The target is a DUF4258 domain-containing protein from Oribacterium.

Target sequence: MDLTDIIGFSDSDRILISQHAKNRMFERSINLEDILSCLAECDIIAKYEDDKPFPSCLVLGKDKHGKAIHIVISKNEGYIYLITAYYPNDEIWKEGYRERR

Starting nanobody (VHH), numbered sequentially along the chain: QVQLVESGGGLVQAGDSLRLACAASGIPFSKLIIGWFRQAPGKEREYIARIGSDGGSTYYADSVKGRYTISRDNAKNTAYLQMNSLKPEDTANYYCAAIILVRTGGFWLLKRYWGQGTQVTVSS

Predicted complex (target, then binder):
């Protein structure tokens, strides 16, 4: 999975969001514009190749207001699934939100 | 059925301003997230700007930040890209795109619609 697979306004209509993931976005006050902002200019900071049912990765970018945000995505059968999105907790993540403490 | 039509492109001099328009039909404009992309000859398409459905949230790529302003007028079903301080490296075919979530099979699909593009050429 590379960054060209995850750019929100890319050539592919291949990004899917489950109702479960949408509910988590609502709980965390994350809307589609925040997801699109992050995916337009982000870095892959972790890959979870052994995740079940499918491999996933963690990306770091900025929400619509410039605040750091994490998104977990997976790729399956040519689609990118939004697994979850959250604002990183300073107690868990080092400054810059790229590495765990 | 959904159509996006760009207009306002042309040939300008470096330092000039230009305003592009993207008119939408066949879908409620107020529900769309509108983005602008550009593609220079021999290069990949670049995502440069976005405006949210309520007009409140915007995104700009670093390459255009501070020079370009995206806006929308929902009464006219039209989004605009104001381009100031144009440089020869801004020469490209400019595309608007619209995105909306649609329900499909228990999921929400990020559905995307493209315009046909409008050419902007900036001479030095």
């Amino acid at each position: 999975m590379d960054l060209t697979d995850i750019i929100g306004f890319s050539d592919s209509d291949r990004i899917l969001i489950s109702q479960h993931a949408k509910n988590r976005m609502f709980e965390r006050s994350i809307n589609l514009e925040d997801i699109l902002s992050c995916l337009a200019e982000c870095d892959i900071i972790a890959k979870y190749e052994d995740d079940k049912p499918f491999p996933s990765c963690l990306v770091l970018g900025k929400d619509k207001h410039g605040k750091a945000i994490h998104i977990v995505i997976s790729k399956n059968e040519g689609y990118i699934y939004l697994i979850t999105a959250y604002y990183p907790n300073d107690e868990i993540w080092k400054e810059g939100y790229r590495e765990r403490r | 059925q959904v159509q996006l039509v760009e207009s306002g492109g042309g040939l300008v001099q470096a330092g000039d301003s230009l305003r592009l328009a993207c008119a939408a039909s066949g879908i409620p404009f107020s529900k769309l997230i509108i983005g602008w992309f550009r593609q220079a000859p021999g290069k990949e398409r670049e995502y440069i700007a976005r405006i949210g459905s309520d007009g409140g949230s915007t995104y700009y790529a670093d390459s255009v930040k501070g020079r370009y302003t995206i806006s929308r007028d929902n009464a006219k079903n039209t989004a605009y890209l104001q381009m100031n301080s144009l440089k020869p490296e801004d020469t490209a075919n400019y595309y608007c795109a619209a995105i909306i979530l649609v329900r499909t099979g228990g999921f929400w699909l990020l559905k995307r619609y493209w315009g046909q593009g409008t050419q902007v050429t900036v001479s030095s």

All structures and binding outcomes here are computed predictions, and none has been measured.

The first candidate carries F107Y in the binder's CDR3, and predicted binding is essentially unchanged. Phenylalanine and tyrosine both rest against target L16, I17, S18 and Y81, so this surface appears to accept either ring. A few contacts form elsewhere, including a hydrogen bond from binder R103 to target Q19, but bring no net benefit. The starting design is kept.

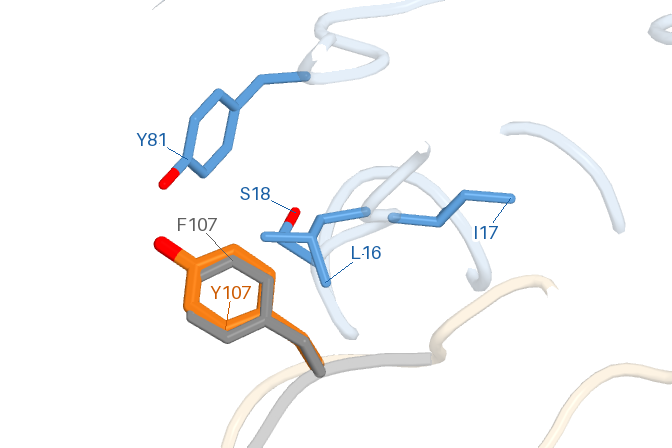
F107Y beside target L16, I17, S18 and Y81, with the old side chain gray, the new one orange and target residues blue. These views use one predicted model apiece and draw its polar contacts as dashes; the text goes by what most predictions agree on, which may be fewer bonds.

With L110A, also in CDR3, the modelled interface improves. The leucine touches target I15 and L36 and makes a backbone hydrogen bond with I15. Alanine keeps that bond, sits against target S12 and L32, and adds backbone hydrogen bonds to S12 and D13. The smaller side chain may let the loop settle closer to the target's main chain. This becomes the best design so far.

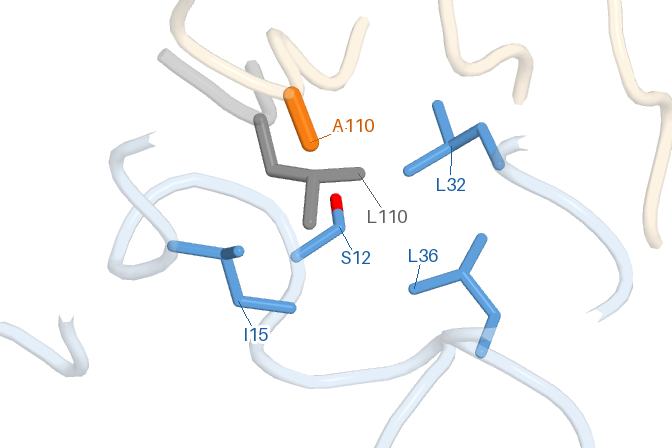
L110A among target S12, I15, L32 and L36.

The CDR3 mutation I99T scores below the best design so far and is dropped. Isoleucine reaches target F9, S12 and L36, whereas threonine retains only L36, and binder I33 and F37 also lose touch with target F9. A shorter, more polar side chain probably covers this largely hydrophobic patch less well.

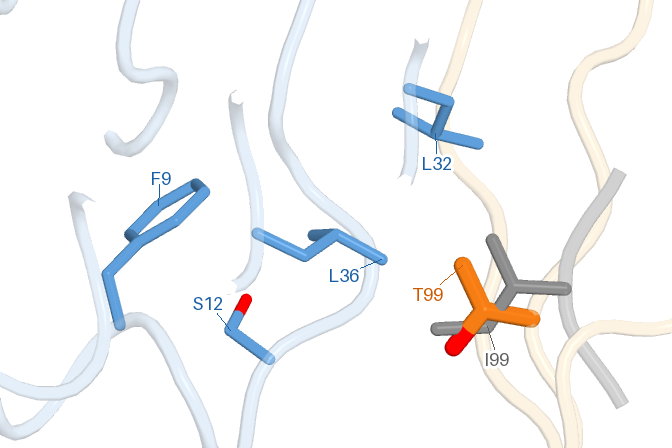
I99T near target F9, S12, L32 and L36.

Next, I34M+S53T+A110I outperforms the best design so far in silico. In CDR1, I34 only grazes target F9, and methionine finds no lasting contact. In CDR2, T53 keeps the serine's backbone hydrogen bond to target E33 but not its side-chain bond. I110 gives up the backbone bonds to target S12 and D13, keeps the one to I15, and nestles among I15, I17, L32 and L36. Filling this hydrophobic pocket is a plausible source of the gain, although the mutations arrive together and none can be credited alone. All three are carried forward.

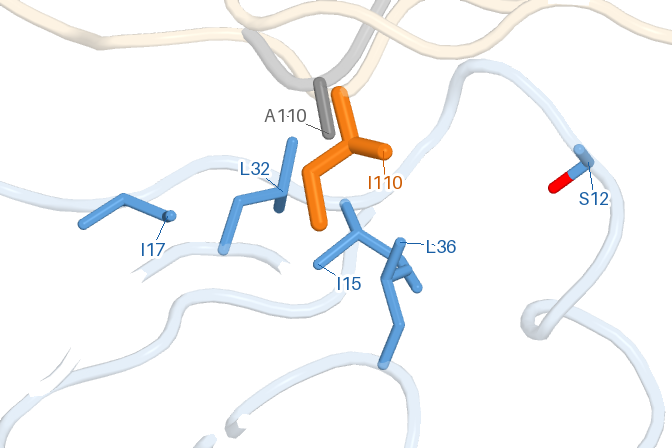
A110I among target S12, I15, I17, L32 and L36.

Predicted binding is sharply reduced by G52E in CDR2. Glycine lies at the fringe of target E33, and glutamate only brushes target N31. Meanwhile, binder T53 loses its bond to target E33, and binder I33 and R50 come away from target L36. A larger, negative side chain near E33 may push this part of the binder out of place. Glycine stays.

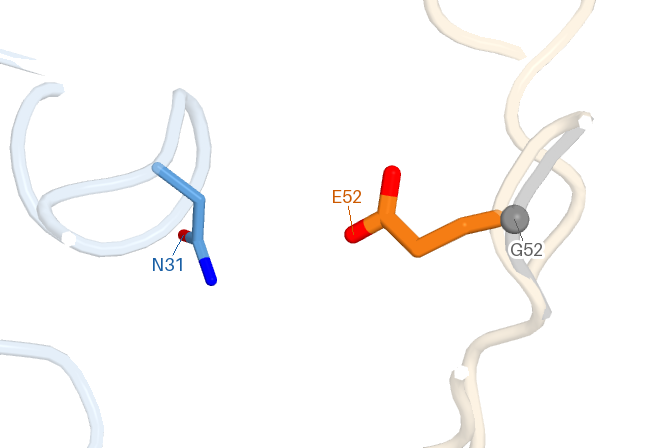
G52E near target N31, with the old binder laid onto the new pose.

L109Q, in CDR3, scores far below the best design so far. Leucine lies against target D13 and L16; glutamine still touches L16 and hydrogen bonds to the D13 backbone. However, binder I33, R50 and I99 all lose contact with target L36. The new polar bond apparently cannot make up for poorer packing across the site, and leucine is retained.

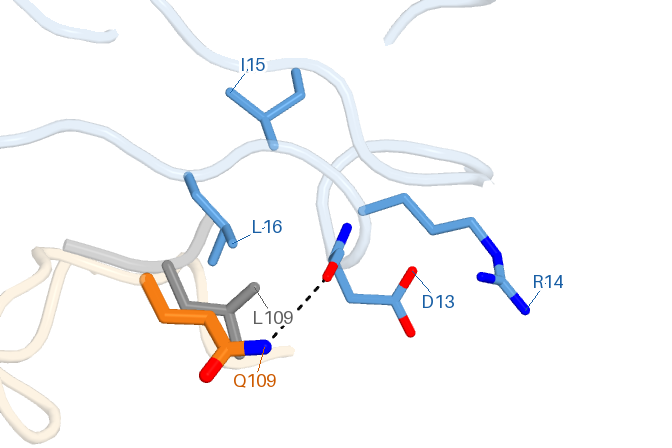
L109Q alongside target D13, R14, I15 and L16.

Under R50M+D54Y+L109W, the modelled interface deteriorates markedly. In CDR2, M50 keeps the arginine's contact with target L36 and adds S37, while Y54 removes a negative charge near target E33 but finds no steady partner. W109 stays on target L16 and trades D13 for R14 and Y79. Its binder neighbours suffer too: K111 loses its salt bridge to target D13, and R112 its backbone bond to that residue. The bulky indole may disturb this stretch, but its effect is not isolated. The candidate is set aside.

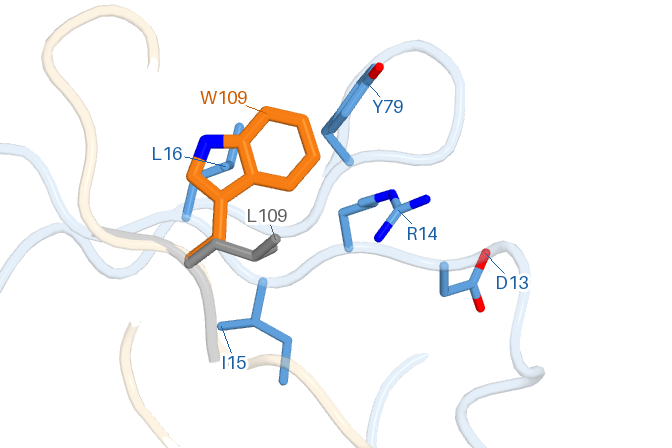
L109W with target D13, R14, I15, L16 and Y79.

Predicted binding is improved by R112H in CDR3. Like arginine, histidine hydrogen bonds to the backbone of target S10, leans on D11 and bonds through its own backbone to D13. It also adds a side-chain hydrogen bond to target D13, suggesting that the compact ring places a polar group at a suitable distance from this acidic loop. H112 joins the best design so far.

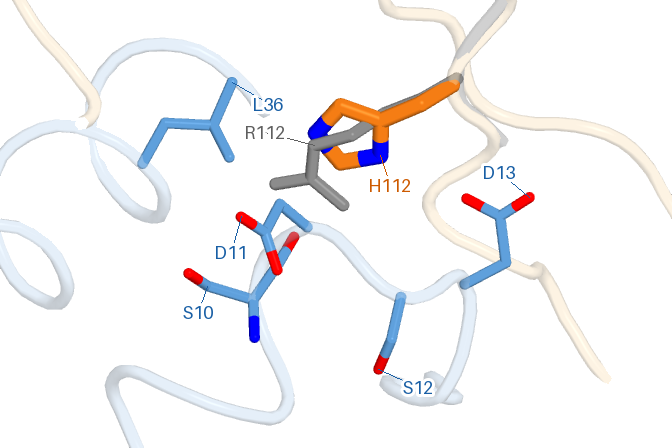
R112H with target S10, D11, S12, D13 and L36.

R50M on its own scores about level with the best design so far and is not adopted. Methionine preserves the contact with target L36 and also touches E33. Binder position 50 therefore seems to contribute through packing, with little need for a positive charge, and R50M is unlikely to explain the earlier loss with D54Y+L109W by itself.

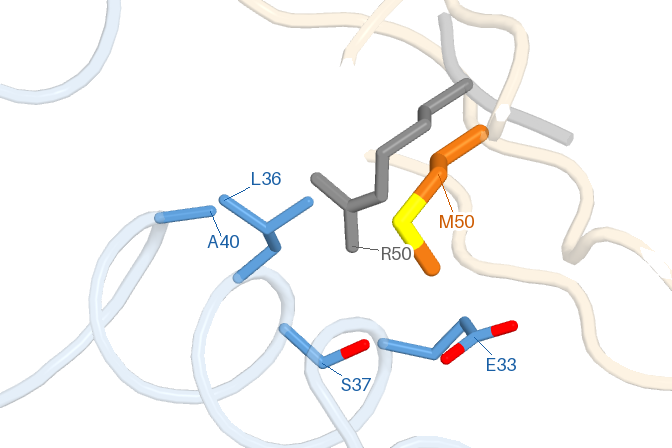
R50M facing target E33, L36, S37 and A40.

The CDR3 combination L101F+I110V+K111Q underperforms severely in silico and is discarded. Beforehand, L101 touches target K22 and L32, I110 fills the hydrophobic pocket, and K111 forms a salt bridge with target D13. The mutant cannot be placed reliably on the target, so there are no new contacts from which to explain the loss.

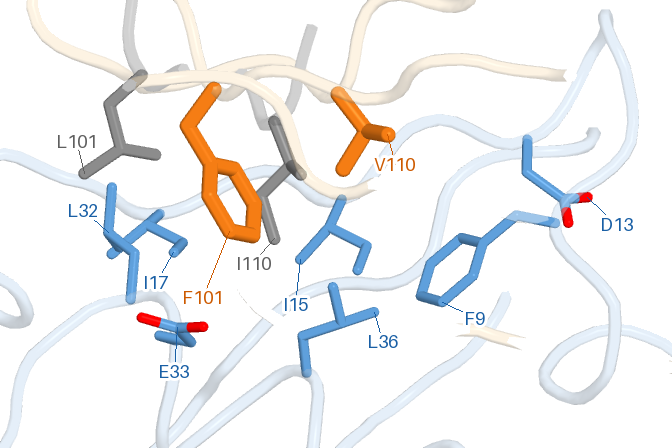
I110V and L101F with target F9, D13, I15, I17, L32, E33 and L36.

I100M leaves predicted binding much the same. Both isoleucine and methionine merely skim target L32, so this binder position seems to contribute little despite lying in CDR3. Isoleucine remains.

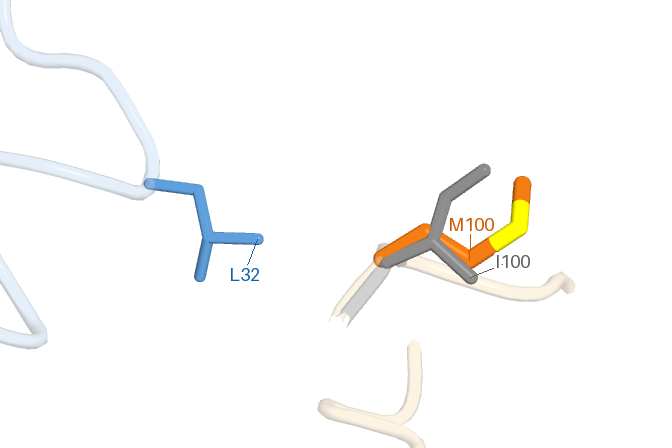
I100M near target L32.

With F107Y+K111N+H112K, predicted binding is greatly reduced. Y107 keeps the phenylalanine's contacts, but N111 loses the salt bridge to target D13 and has no stable partner. K112 forms its own salt bridge to target D13 and still bonds to the S10 backbone, yet gives up the histidine's hydrogen bonds to D13 and contact with D11. Since F107Y alone is neutral in the starting design, the mutations at 111 and 112 are the likelier causes. None is kept.

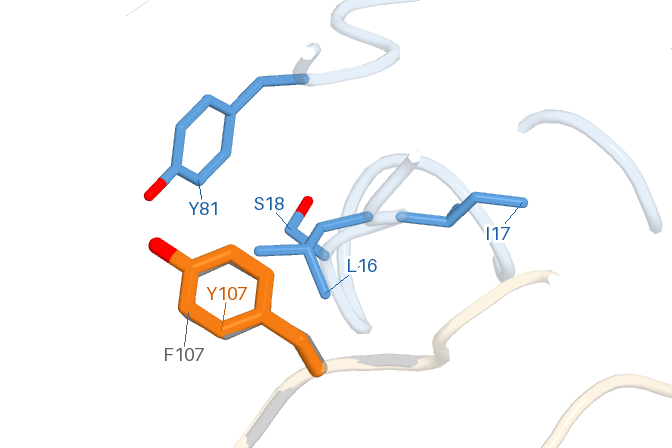
F107Y against target L16, I17, S18 and Y81.

The modelled interface holds steady with R50W. Tryptophan covers target E33 and S37 as well as the arginine's partner L36, and binder T53 gains a hydrogen bond to target E33. There appears to be room for a large ring beside this helix, but no advantage in it, so arginine stays.

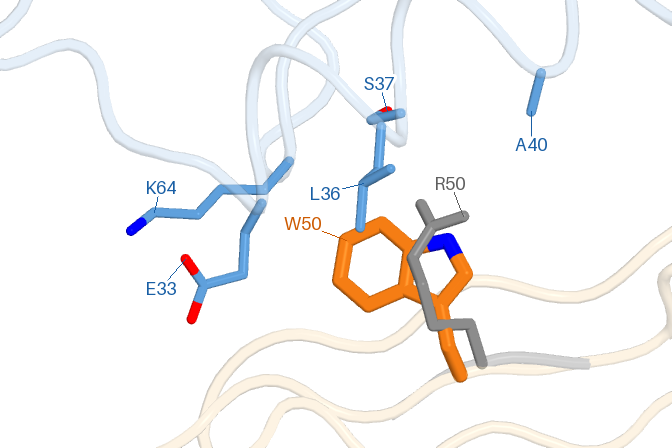
R50W with target E33, L36, S37, A40 and K64.

R50N+G52R+L109P scores far below the best design so far and is rejected. It replaces binder residues that touch target L36, approach E33, and lie against D13 and L16, respectively. No dependable bound arrangement emerges, so any explanation is tentative. Proline could distort the CDR3 segment that pairs with the target's strand, and arginine could crowd the place where glycine fits.

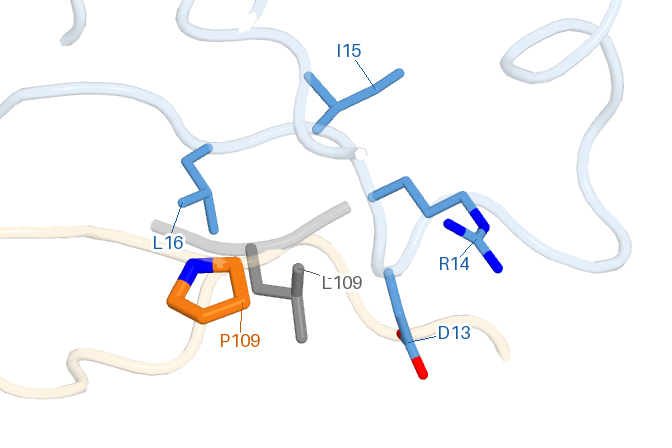
L109P with target D13, R14, I15 and L16.

Taken alone, I110V leaves predicted binding about unchanged. Valine keeps the backbone bond to target I15 and the contacts with I15 and L32, but no longer reaches I17 or L36; binder H112 also loses its bond to target S10. The pocket apparently need not be completely filled. This suggests that the loss with L101F+I110V+K111Q comes from the other mutations or from their combination with valine. I110 is retained.

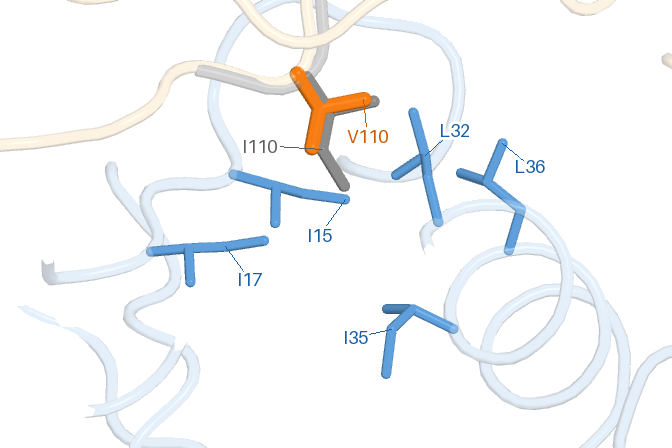
I110V among target I15, I17, L32, I35 and L36.

In CDR2, T53K performs on a par with the best design so far in silico and is not taken up. Threonine makes only marginal contact with target E33 in the current model, while lysine hydrogen bonds to it through the binder backbone. No salt bridge appears, which may be why the opposite charge brings no gain.

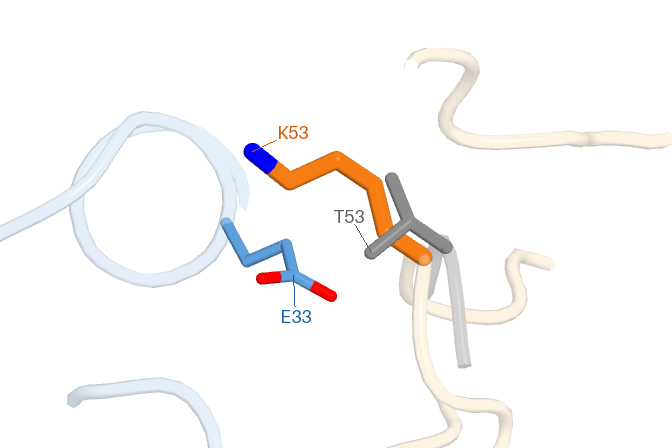
T53K next to target E33.

The modelled interface deteriorates substantially with R50M+F107Y+W108I. M50 still touches target L36, but Y107 loses target I17 and S18. I108 retains the tryptophan's backbone bond to target I17 and its contact with K22, but lacks the hydrogen bond to Q19. The binder shifts, breaking the links from K111 to target D13 and from H112 to target S10. R50M and F107Y are each neutral when tried singly, so W108I is the main suspect, though a combined effect remains possible.

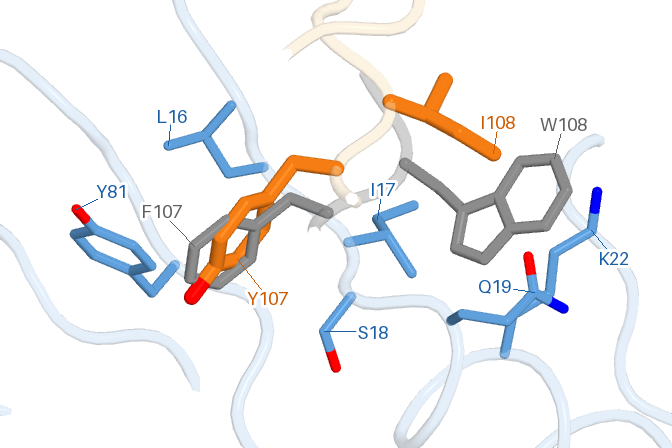
W108I and F107Y with target L16, I17, S18, Q19, K22 and Y81.

The best design overall carries I34M+S53T+L110I+R112H relative to the start. It scores far above the starting nanobody, and its interface is predicted with confidence.

Final sequence: QVQLVESGGGLVQAGDSLRLACAASGIPFSKLIMGWFRQAPGKEREYIARIGTDGGSTYYADSVKGRYTISRDNAKNTAYLQMNSLKPEDTANYYCAAIILVRTGGFWLIKHYWGQGTQVTVSS

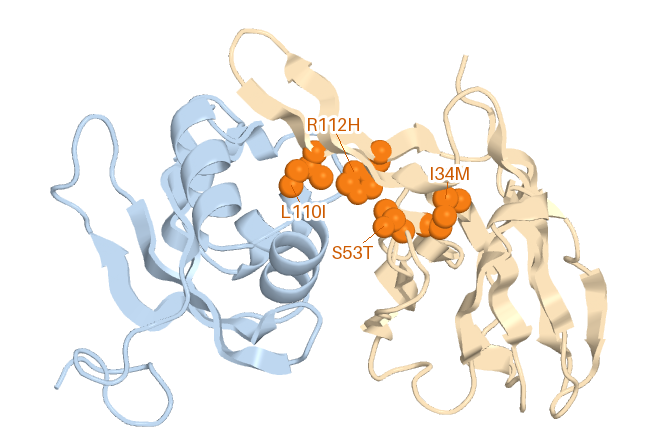
The final complex, with the target pale blue, the binder pale orange and side chains that differ from the start as orange spheres.

For this target, the predictions favor a CDR3 that runs along the strand from target I15 to I17, held by backbone hydrogen bonds from binder positions 108 and 110. Position 107 accepts phenylalanine or tyrosine against target L16 and Y81, and tryptophan at 108 supplies a hydrogen bond to target Q19. Leucine fares best among the residues tried at 109. Position 110 suits an aliphatic side chain, with shape apparently mattering more than size: alanine improves on leucine, and valine matches isoleucine. At the target's acidic loop, the favored pairing is K111 for a salt bridge and H112 for hydrogen bonds, both to target D13.

Against the helix bearing target L32 and L36, the models favor hydrophobic cover from binder I33, I99 and L101, with glycine at 52. Binder positions 50, 53 and 100 tolerate the single mutations tried without benefiting from them. The predictions argue against a polar replacement such as threonine at 99 or glutamine at 109, and against glutamate at 52. Less certainly, since the evidence comes from combined mutations, they also discourage giving up W108 or the K111 salt bridge.